# Swapping side chains on a minibinder for ribosomal protein bL21

The target is large ribosomal subunit protein bL21 from the Microgenomates group.

Target sequence: MKYAIIRVKGQQFKVSENDEIEVNNVAQESLKNLEPEVLFYADGEQVKIGNPTLSEVKVDLKFIKNFSDKKITIRKFKAKVGYRRKRGYRPQKTLLRVEKISVS

Starting binder: SKRKIREGLEKLELKLREAEGLSEEERVERLNKAAKRFIKDLKEAGVSEKIIKQFEEALKGAKKDIEYIDDFFLSFEAAVEVILQ

Folding the sequences together gives this model.
């Protein structure tokens, strides 16, 4: 089975093609330069171990969406106006799909 | 020989855990010693020289950039799993 271990935003993921991973929010500007570091590659019995990374293995990630993992509501007590009744704070995540793992 | 390889990997992991909290210089020294012993165990167990060379090159990378120490263990563990299938 073909898979890789990648490092994205300081976190490691074991991924195969078409897997989805959740990472901490990626600013729009960073999407253009979002290249995971590839640490390990396996294809059946063949292995490649990075030192620390593998430059010959490319993992293409596709942006799917930004989303909130959990909604955290901060309320102001004693507020009498409706639009001040609720302030949302939501930790932000980015969903990515592994489109292709290629070896050059 | 499979048991020896698994025992070697467990020893490497233990040595890395024992080095947590030590200075970067000490962690690099502990990594170097423990990983070299693990690689020697792989050689004695008959692991191919092609794979051994990859472990050796990965160790060189980890000594240069200590942020990748845990990443190298993850890669070593994954490689062992492939070898032992």
């Amino acid at each position: 089975m073909k898979y890789a271990i990648i490092r994205v935003k300081g976190q490691q993921f074991k991924v195969s093609e078409n897997d989805e991973i959740e990472v901490n929010n990626v600013a729009q500007e960073s999407l253009k330069n979002l290249e995971p570091e590839v640490l390990f590659y396996a294809d059946g019995e063949q292995v490649k171990i990075g030192n620390p990374t593998l430059s010959e293995v490319k993992v293409d990630l596709k942006f799917i969406k930004n989303f909130s993992d959990k909604k955290i509501t901060i309320r102001k007590f004693k507020a009498k106006v409706g639009y001040r009744r609720k302030r949302g704070y939501r930790p932000q995540k980015t969903l990515l799909r592994v489109e292709k793992i290629s070896v050059s | 020989s499979k048991r020896k390889i698994r025992e070697g990997l467990e020893k490497l992991e233990l040595k890395l855990r024992e080095a947590e909290g030590l200075s970067e210089e000490e962690r690099v020294e502990r990594l170097n010693k423990a990983a070299k012993r693990f690689i020697k165990d792989l050689k004695e167990a008959g692991v191919s020289e092609k794979i051994i060379k990859q472990f050796e090159e990965a160790l060189k990378g980890a000594k240069k950039d200590i942020e990748y120490i845990d990443d190298f263990f993850l890669s070593f563990e994954a490689a062992v799993e492939v070898i032992l299938q």

Each binding outcome here is computed from predicted structures, and nothing is measured.

1. Q54F+A58L+E67Q comes out far behind the starting binder in the prediction, so the start remains the reference, the best design so far. The variant has no reliable placement on the target. In the reference, binder Q54 hydrogen-bonds to the backbone of target V47 and I49, which a phenylalanine side chain cannot do. Binder A58 grazes target I49, G50 and N51, where leucine may not fit, while binder E67 makes no consistent contact.

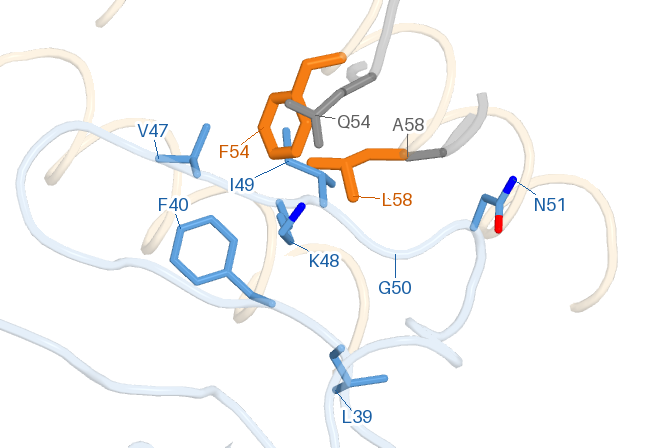
Q54F+A58L laid onto the reference pose near target V47, I49 and N51, with old side chains gray, new ones orange and target residues blue. Dashes in these pictures mark polar contacts in a single prediction; only those that persist from model to model count as bonds in the text.

2. K43R+L74V+S75V is predicted to be about level with the reference and is not kept. On binder helix 4, the shorter V74 still reaches target I5 but loses Q12. V75 trades serine's hydrogen bond to the target L39 backbone for packing against L39, and keeps target F40. Binder position 43 stays out of the interface. Elsewhere, binder E67 gains a salt bridge to target R7 and binder Y68 meets target T53, so gains and losses may cancel.

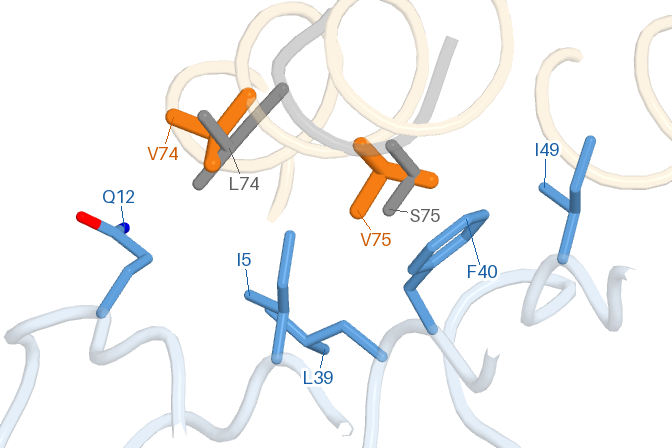
L74V+S75V beside target I5, Q12, L39 and F40.

3. I69M+A79V is expected to reduce affinity sharply, and no convincing complex emerges. Binder I69 has no regular target contact, whereas A79, also on helix 4, rests against target F40 and I49. Valine's two extra methyl groups may crowd that spot, though the swaps are not tested apart.

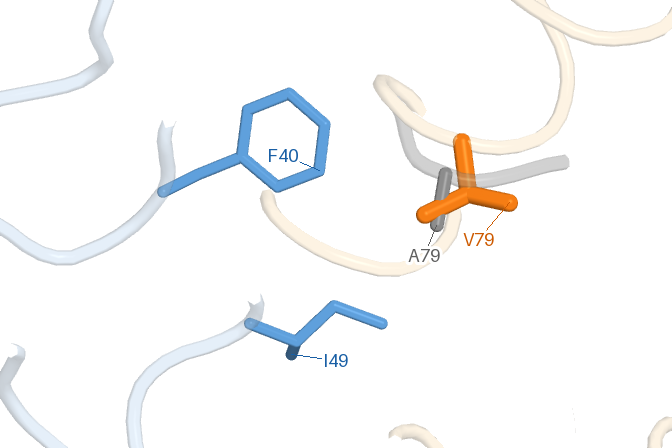
A79V with target F40 and I49.

4. F55L+E67W falls behind in the prediction. On binder helix 3, L55 touches target I49 just as phenylalanine does, and W67 finds no lasting partner. The loss shows up at binder A79, which parts from target F40 and I49. Perhaps the larger F55 ring helps position the neighboring helix.

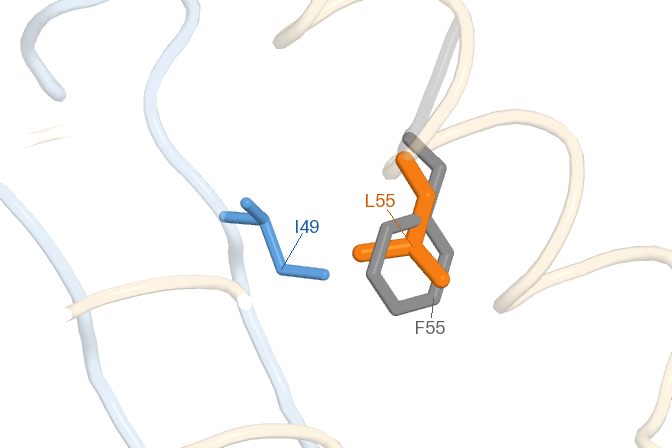
F55L next to target I49.

5. With A58L+A79G, predicted affinity drops steeply, and the binder's position becomes uncertain. Glycine removes the methyl group that binder A79 sets against target F40 and I49, and it tends to loosen helices. Leucine again adds bulk beside target I49, G50 and N51. Either change could be responsible.

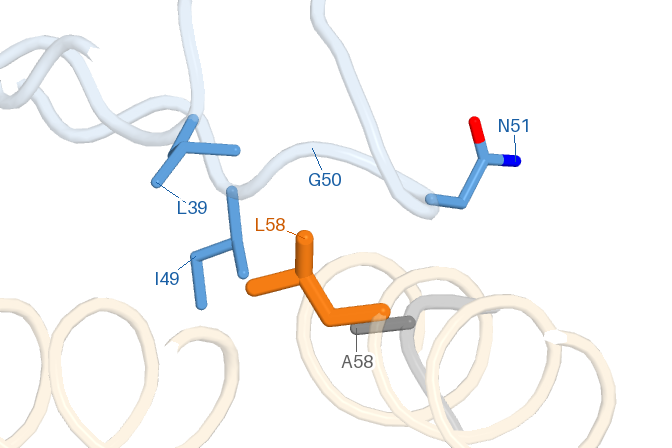
A58L overlaid on the reference pose beside target I49, G50 and N51.

6. A58Q+D71V lands far behind in the prediction, without a dependable binding mode. Binder D71 normally forms a salt bridge with target R7 and leans on target L39. Valine could offer nonpolar contact but has no charge to pair with arginine. Glutamine at binder position 58 is polar, yet like leucine it may simply be too large.

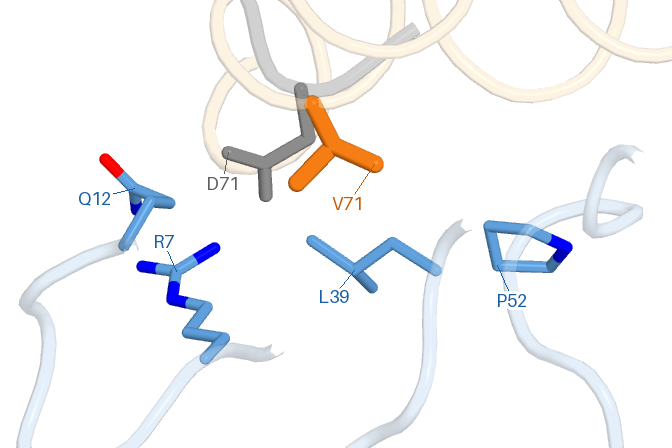
D71V near target R7, Q12 and L39.

7. Y68W+D71Y+A78P is expected to weaken binding greatly. The variant cannot be placed with confidence, and all three swaps are suspects. Tryptophan enlarges a binder loop residue lying against target P52, and tyrosine removes the charge facing target R7. Proline replaces an alanine that touches target F40, and it probably disrupts the backbone hydrogen bonding of helix 4.

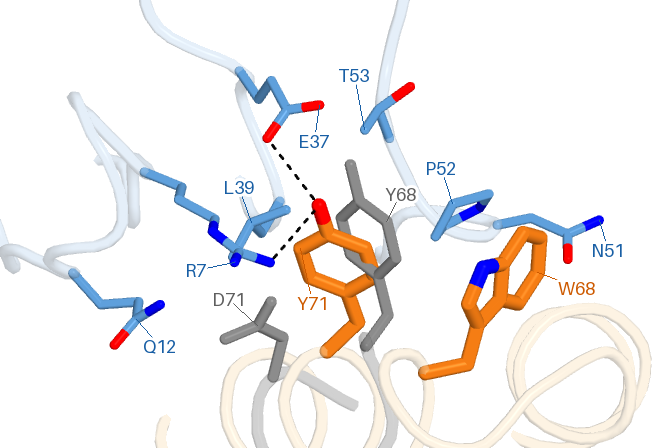
Y68W+D71Y among target R7, E37, L39 and P52.

8. The prediction puts F55L+A58L+F72L far behind, with no clear docking arrangement. The binder gives up two aromatic rings, F55 against target I49 and F72 against target N51 and P52, while position 58 grows. All three sites stay hydrophobic, which suggests that shape matters here as well as greasiness.

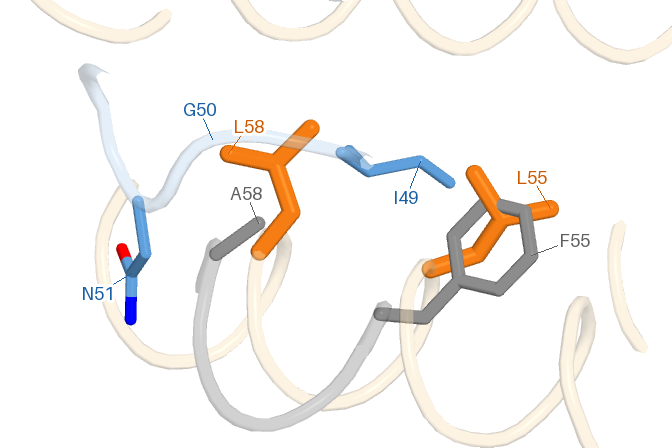
F55L+A58L beside target I49, G50 and N51.

9. A58R+Y68L also brings a large loss in predicted affinity and leaves the complex poorly defined. Leucine takes away the binder ring that lies against target P52. Arginine joins leucine and glutamine as a larger replacement for binder A58 in a variant that fares badly. Their chemistries differ, so limited room is the simplest inference.

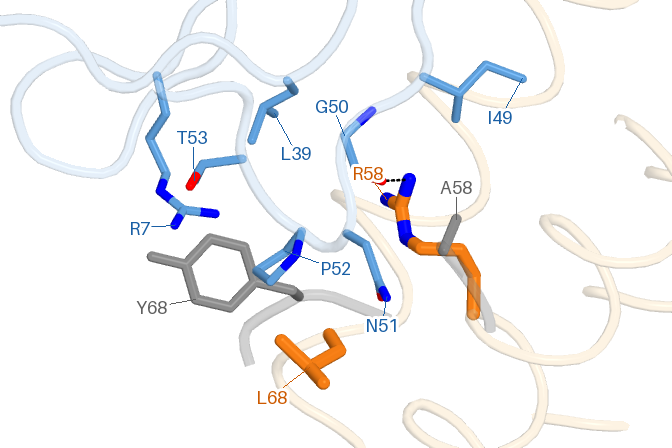
A58R+Y68L superimposed on the reference pose near target I49, N51 and P52.

10. E57K+A58L+A78G trails by a wide margin in the prediction, and no trustworthy placement appears. E57K reverses a charge that only brushes target N51, and A78G strips a methyl group from beside target F40. Because A58L has already accompanied several large losses, this says little about the other two swaps.

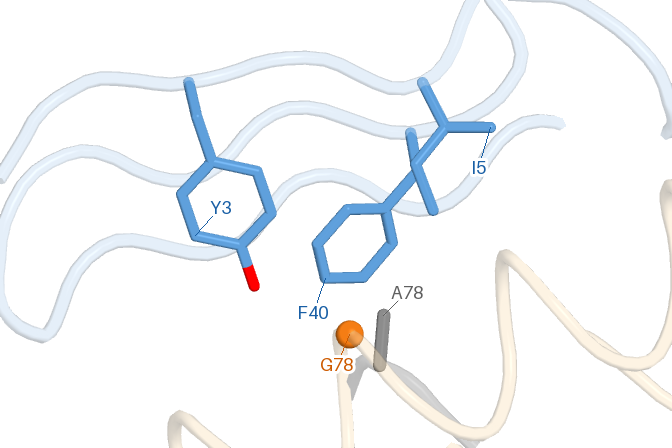
A78G with target Y3, I5 and F40.

11. A78G+V82I is expected to reduce affinity. Binder A78 sits against target F40, but G78 only skims Y3, I5 and F40. The larger I82 keeps target F40 and V47, drops E45, and adds Y3 and A42. That wider reach apparently fails to offset the looser packing or added flexibility of glycine, although isoleucine could carry its own cost.

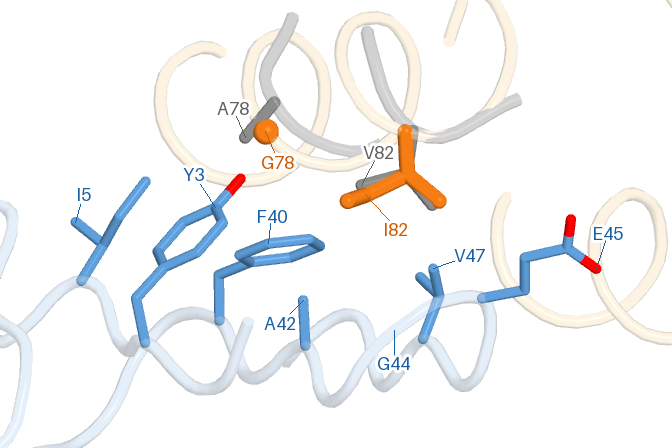
A78G+V82I near target Y3, F40, A42 and V47.

12. Q54Y+G61A comes out far behind in the prediction, lacking a credible bound position. Tyrosine can form hydrogen bonds, but its bulky ring is unlikely to reproduce glutamine's links to the backbone of target V47 and I49. Alanine also adds a methyl group where binder G61 passes close to target N51.

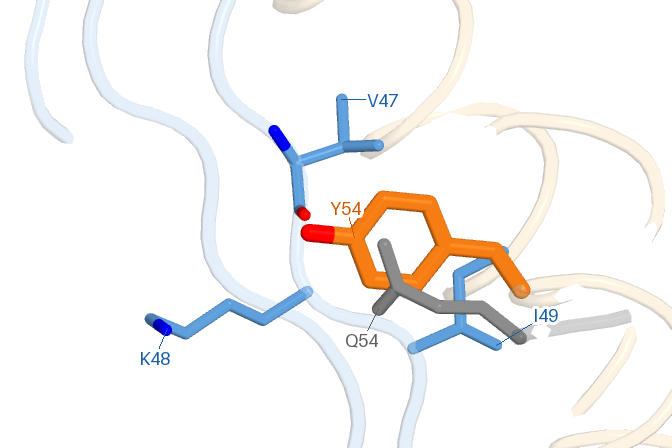
Q54Y laid onto the reference pose alongside target V47, K48 and I49.

13. Y68R+S75V comes out ahead in the prediction and becomes the reference. Binder R68 keeps the contact with target P52 and adds a salt bridge to target E37, despite sitting near the like-charged target R7. V75 gives up serine's hydrogen bond but nestles among target L39, F40 and I49, a hydrophobic patch that should suit valine. Binder E57 also gains a backbone hydrogen bond to target N51. Either swap may contribute, and S75V brings no net gain with different partners in variant 2.

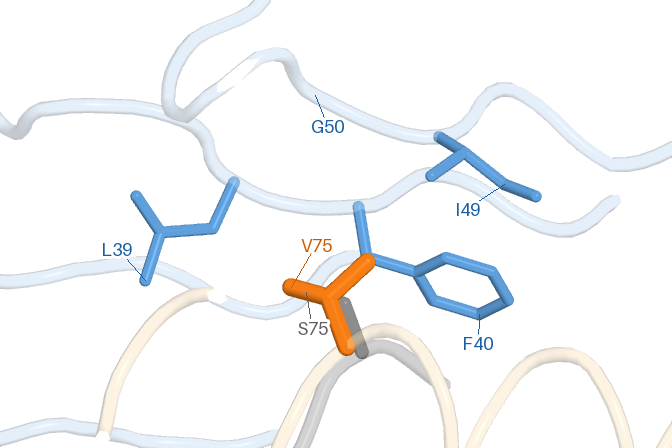
S75V among target L39, F40 and I49.

14. E44R+F55L+L74V is predicted to bind less well than the new reference. The swapped sites look much the same: binder position 44 has no stable contact, L55 still meets target I49, and V74 still meets target I5 and Q12. However, binder F72 leaves target N51 and P52, binder E57 loses its hydrogen bond, and binder D71 ends up near the similarly negative target E37. These indirect changes may explain the drop.

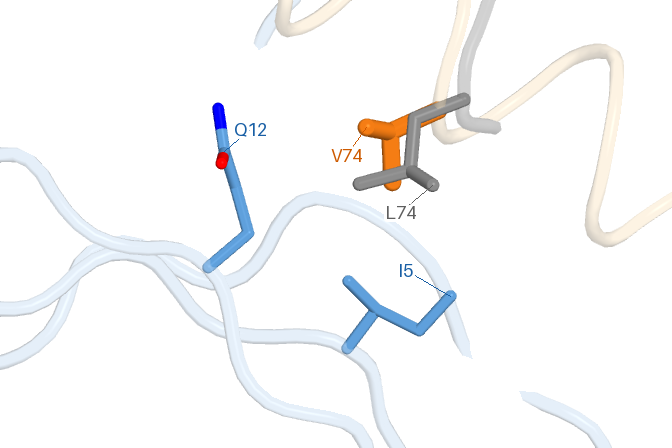
L74V beside target I5 and Q12.

15. L16Y+A45I+E57R is expected to enhance affinity, and it takes over as the reference, carrying Y68R+S75V along. Binder positions 16 and 45, on helices 1 and 2, have no persistent target contact before or after. R57 only grazes target N51, where glutamate had a backbone hydrogen bond. The contacts do not explain this gain.

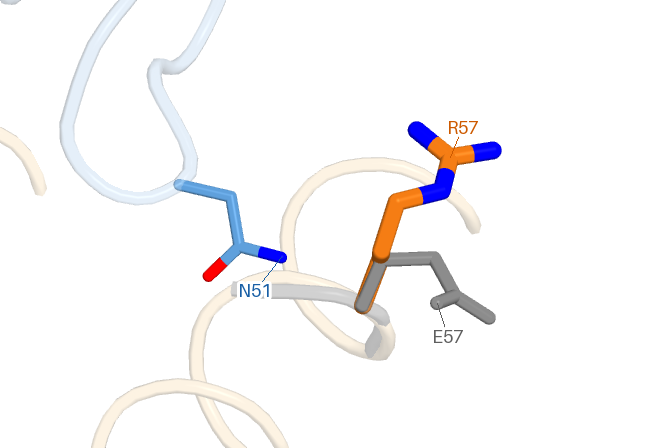
E57R next to target N51.

16. G8A+L74V+A79V falls far behind that reference in the prediction. Both valines retain their sites' target partners, and binder position 8 stays off the interface, but the binder shifts. Its Q54 loses both backbone hydrogen bonds and its I51 leaves target V47. New packing of binder D71 with target R7 and binder I83 with target V47 does not compensate. As in variant 3, extra bulk at position 79 is a plausible cause.

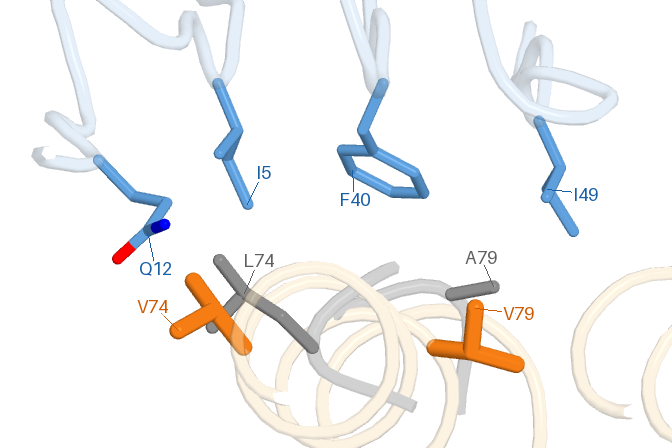
L74V+A79V with target I5, Q12, F40 and I49.

17. For F55L+G61A, the expectation is reduced affinity. Binder L55 holds on to target I49, and A61 makes fuller contact with target N51 than glycine does. Yet binder I51 separates from target V47, and binder F72 from target N51 and P52. This echoes variants 4 and 14, hinting that F55 supports contacts beyond its own.

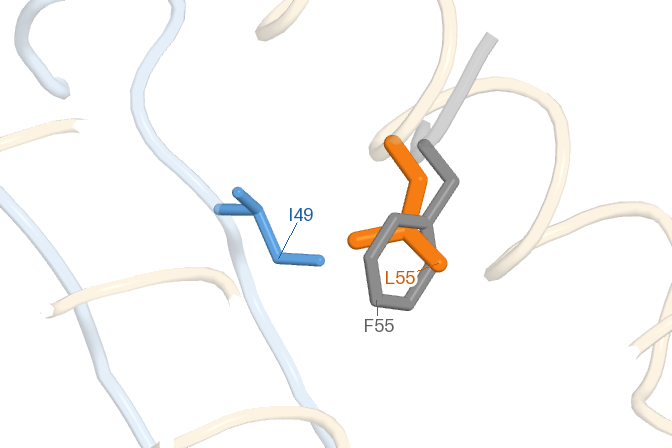
F55L shown with target I49.

18. R68E+A78L+V82D is expected to cut affinity substantially. Binder E68 still touches target P52, but the reversed charge ends the salt bridge to target E37. L78 contacts target I5 in place of F40, and D82 abandons target E45 and V47 to pack and hydrogen-bond with Y3. Binder V75 and I83 gain contacts while F72 and L74 lose some, suggesting a less favorable seating of helix 4.

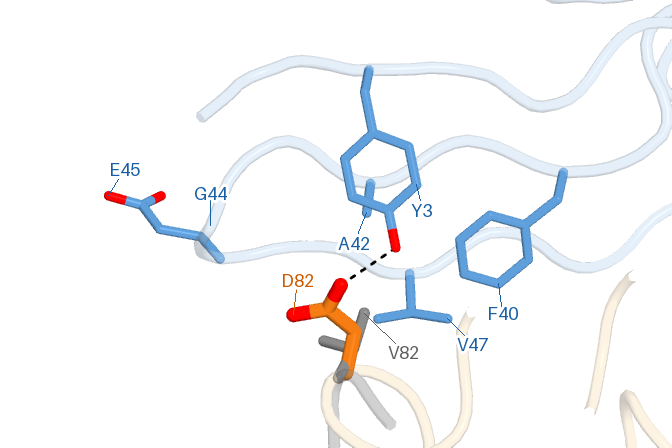
V82D near target Y3, F40, E45 and V47.

19. G61A+L74V+I83L ends up far behind in the prediction. Binder A61 and V74 keep the same target neighbors, L83 newly reaches target V47, and D71 adds packing with target R7. Meanwhile, binder I51 loses target V47 and both Q54 hydrogen bonds disappear. Leucine may compete for space around target V47, though no variant tests it alone.

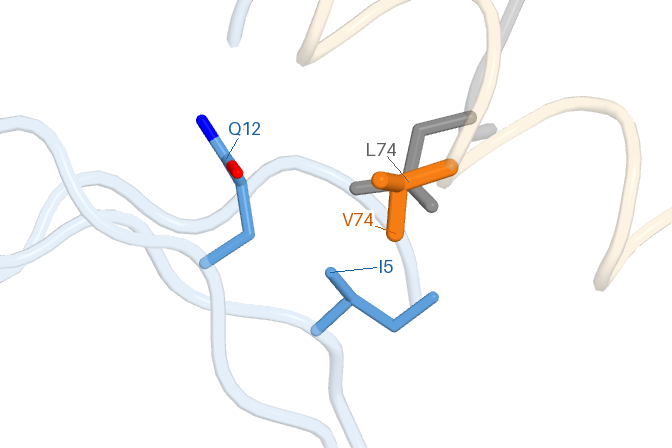
L74V shown with target I5 and Q12.

The best design overall is variant 15, which carries L16Y+A45I+E57R+Y68R+S75V. It comes out far ahead of the start in the prediction, and its interface is modelled with confidence.

Final binder: SKRKIREGLEKLELKYREAEGLSEEERVERLNKAAKRFIKDLKEIGVSEKIIKQFERALKGAKKDIERIDDFFLVFEAAVEVILQ

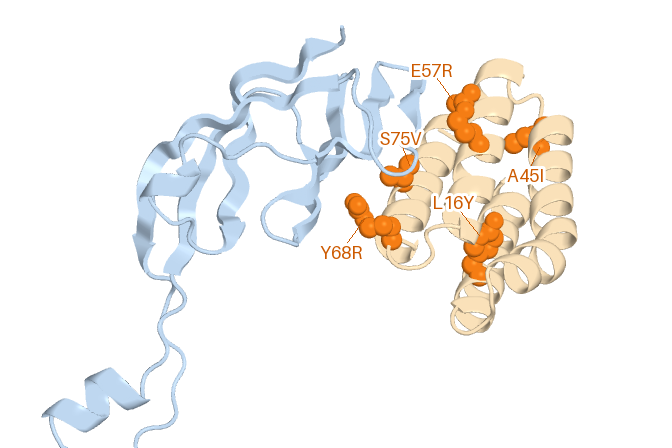
The final complex, with the target pale blue, the binder pale orange and side chains that differ from the start as orange spheres.

The predictions favor a binder whose helices 3 and 4 fit closely over the target's hydrophobic L39, F40, V47 and I49. In the final design, binder F55 and F76 meet target I49, V75 spans target L39, F40 and I49, and I51 and V82 contact target V47. Binder F72 adds a ring against target N51 and P52, and L74 covers target I5 and Q12. Between these larger side chains, alanine appears to be the preferred size at binder positions 58, 78 and 79.

The favored polar residues are glutamine at binder position 54 for the backbone of target V47 and I49, aspartate at 71 for target R7 and Q12, and arginine at 68 for target E37.

Since every variant combines swaps, these preferences are inferences. The predictions argue against enlarging binder A58 or A79, putting glycine or proline into the contact face of helix 4, shrinking F55 to leucine, replacing Q54 with an aromatic ring, or giving up either salt bridge. They also suggest that an extra hydrophobic contact is a poor trade when it costs Q54 its hydrogen bonds.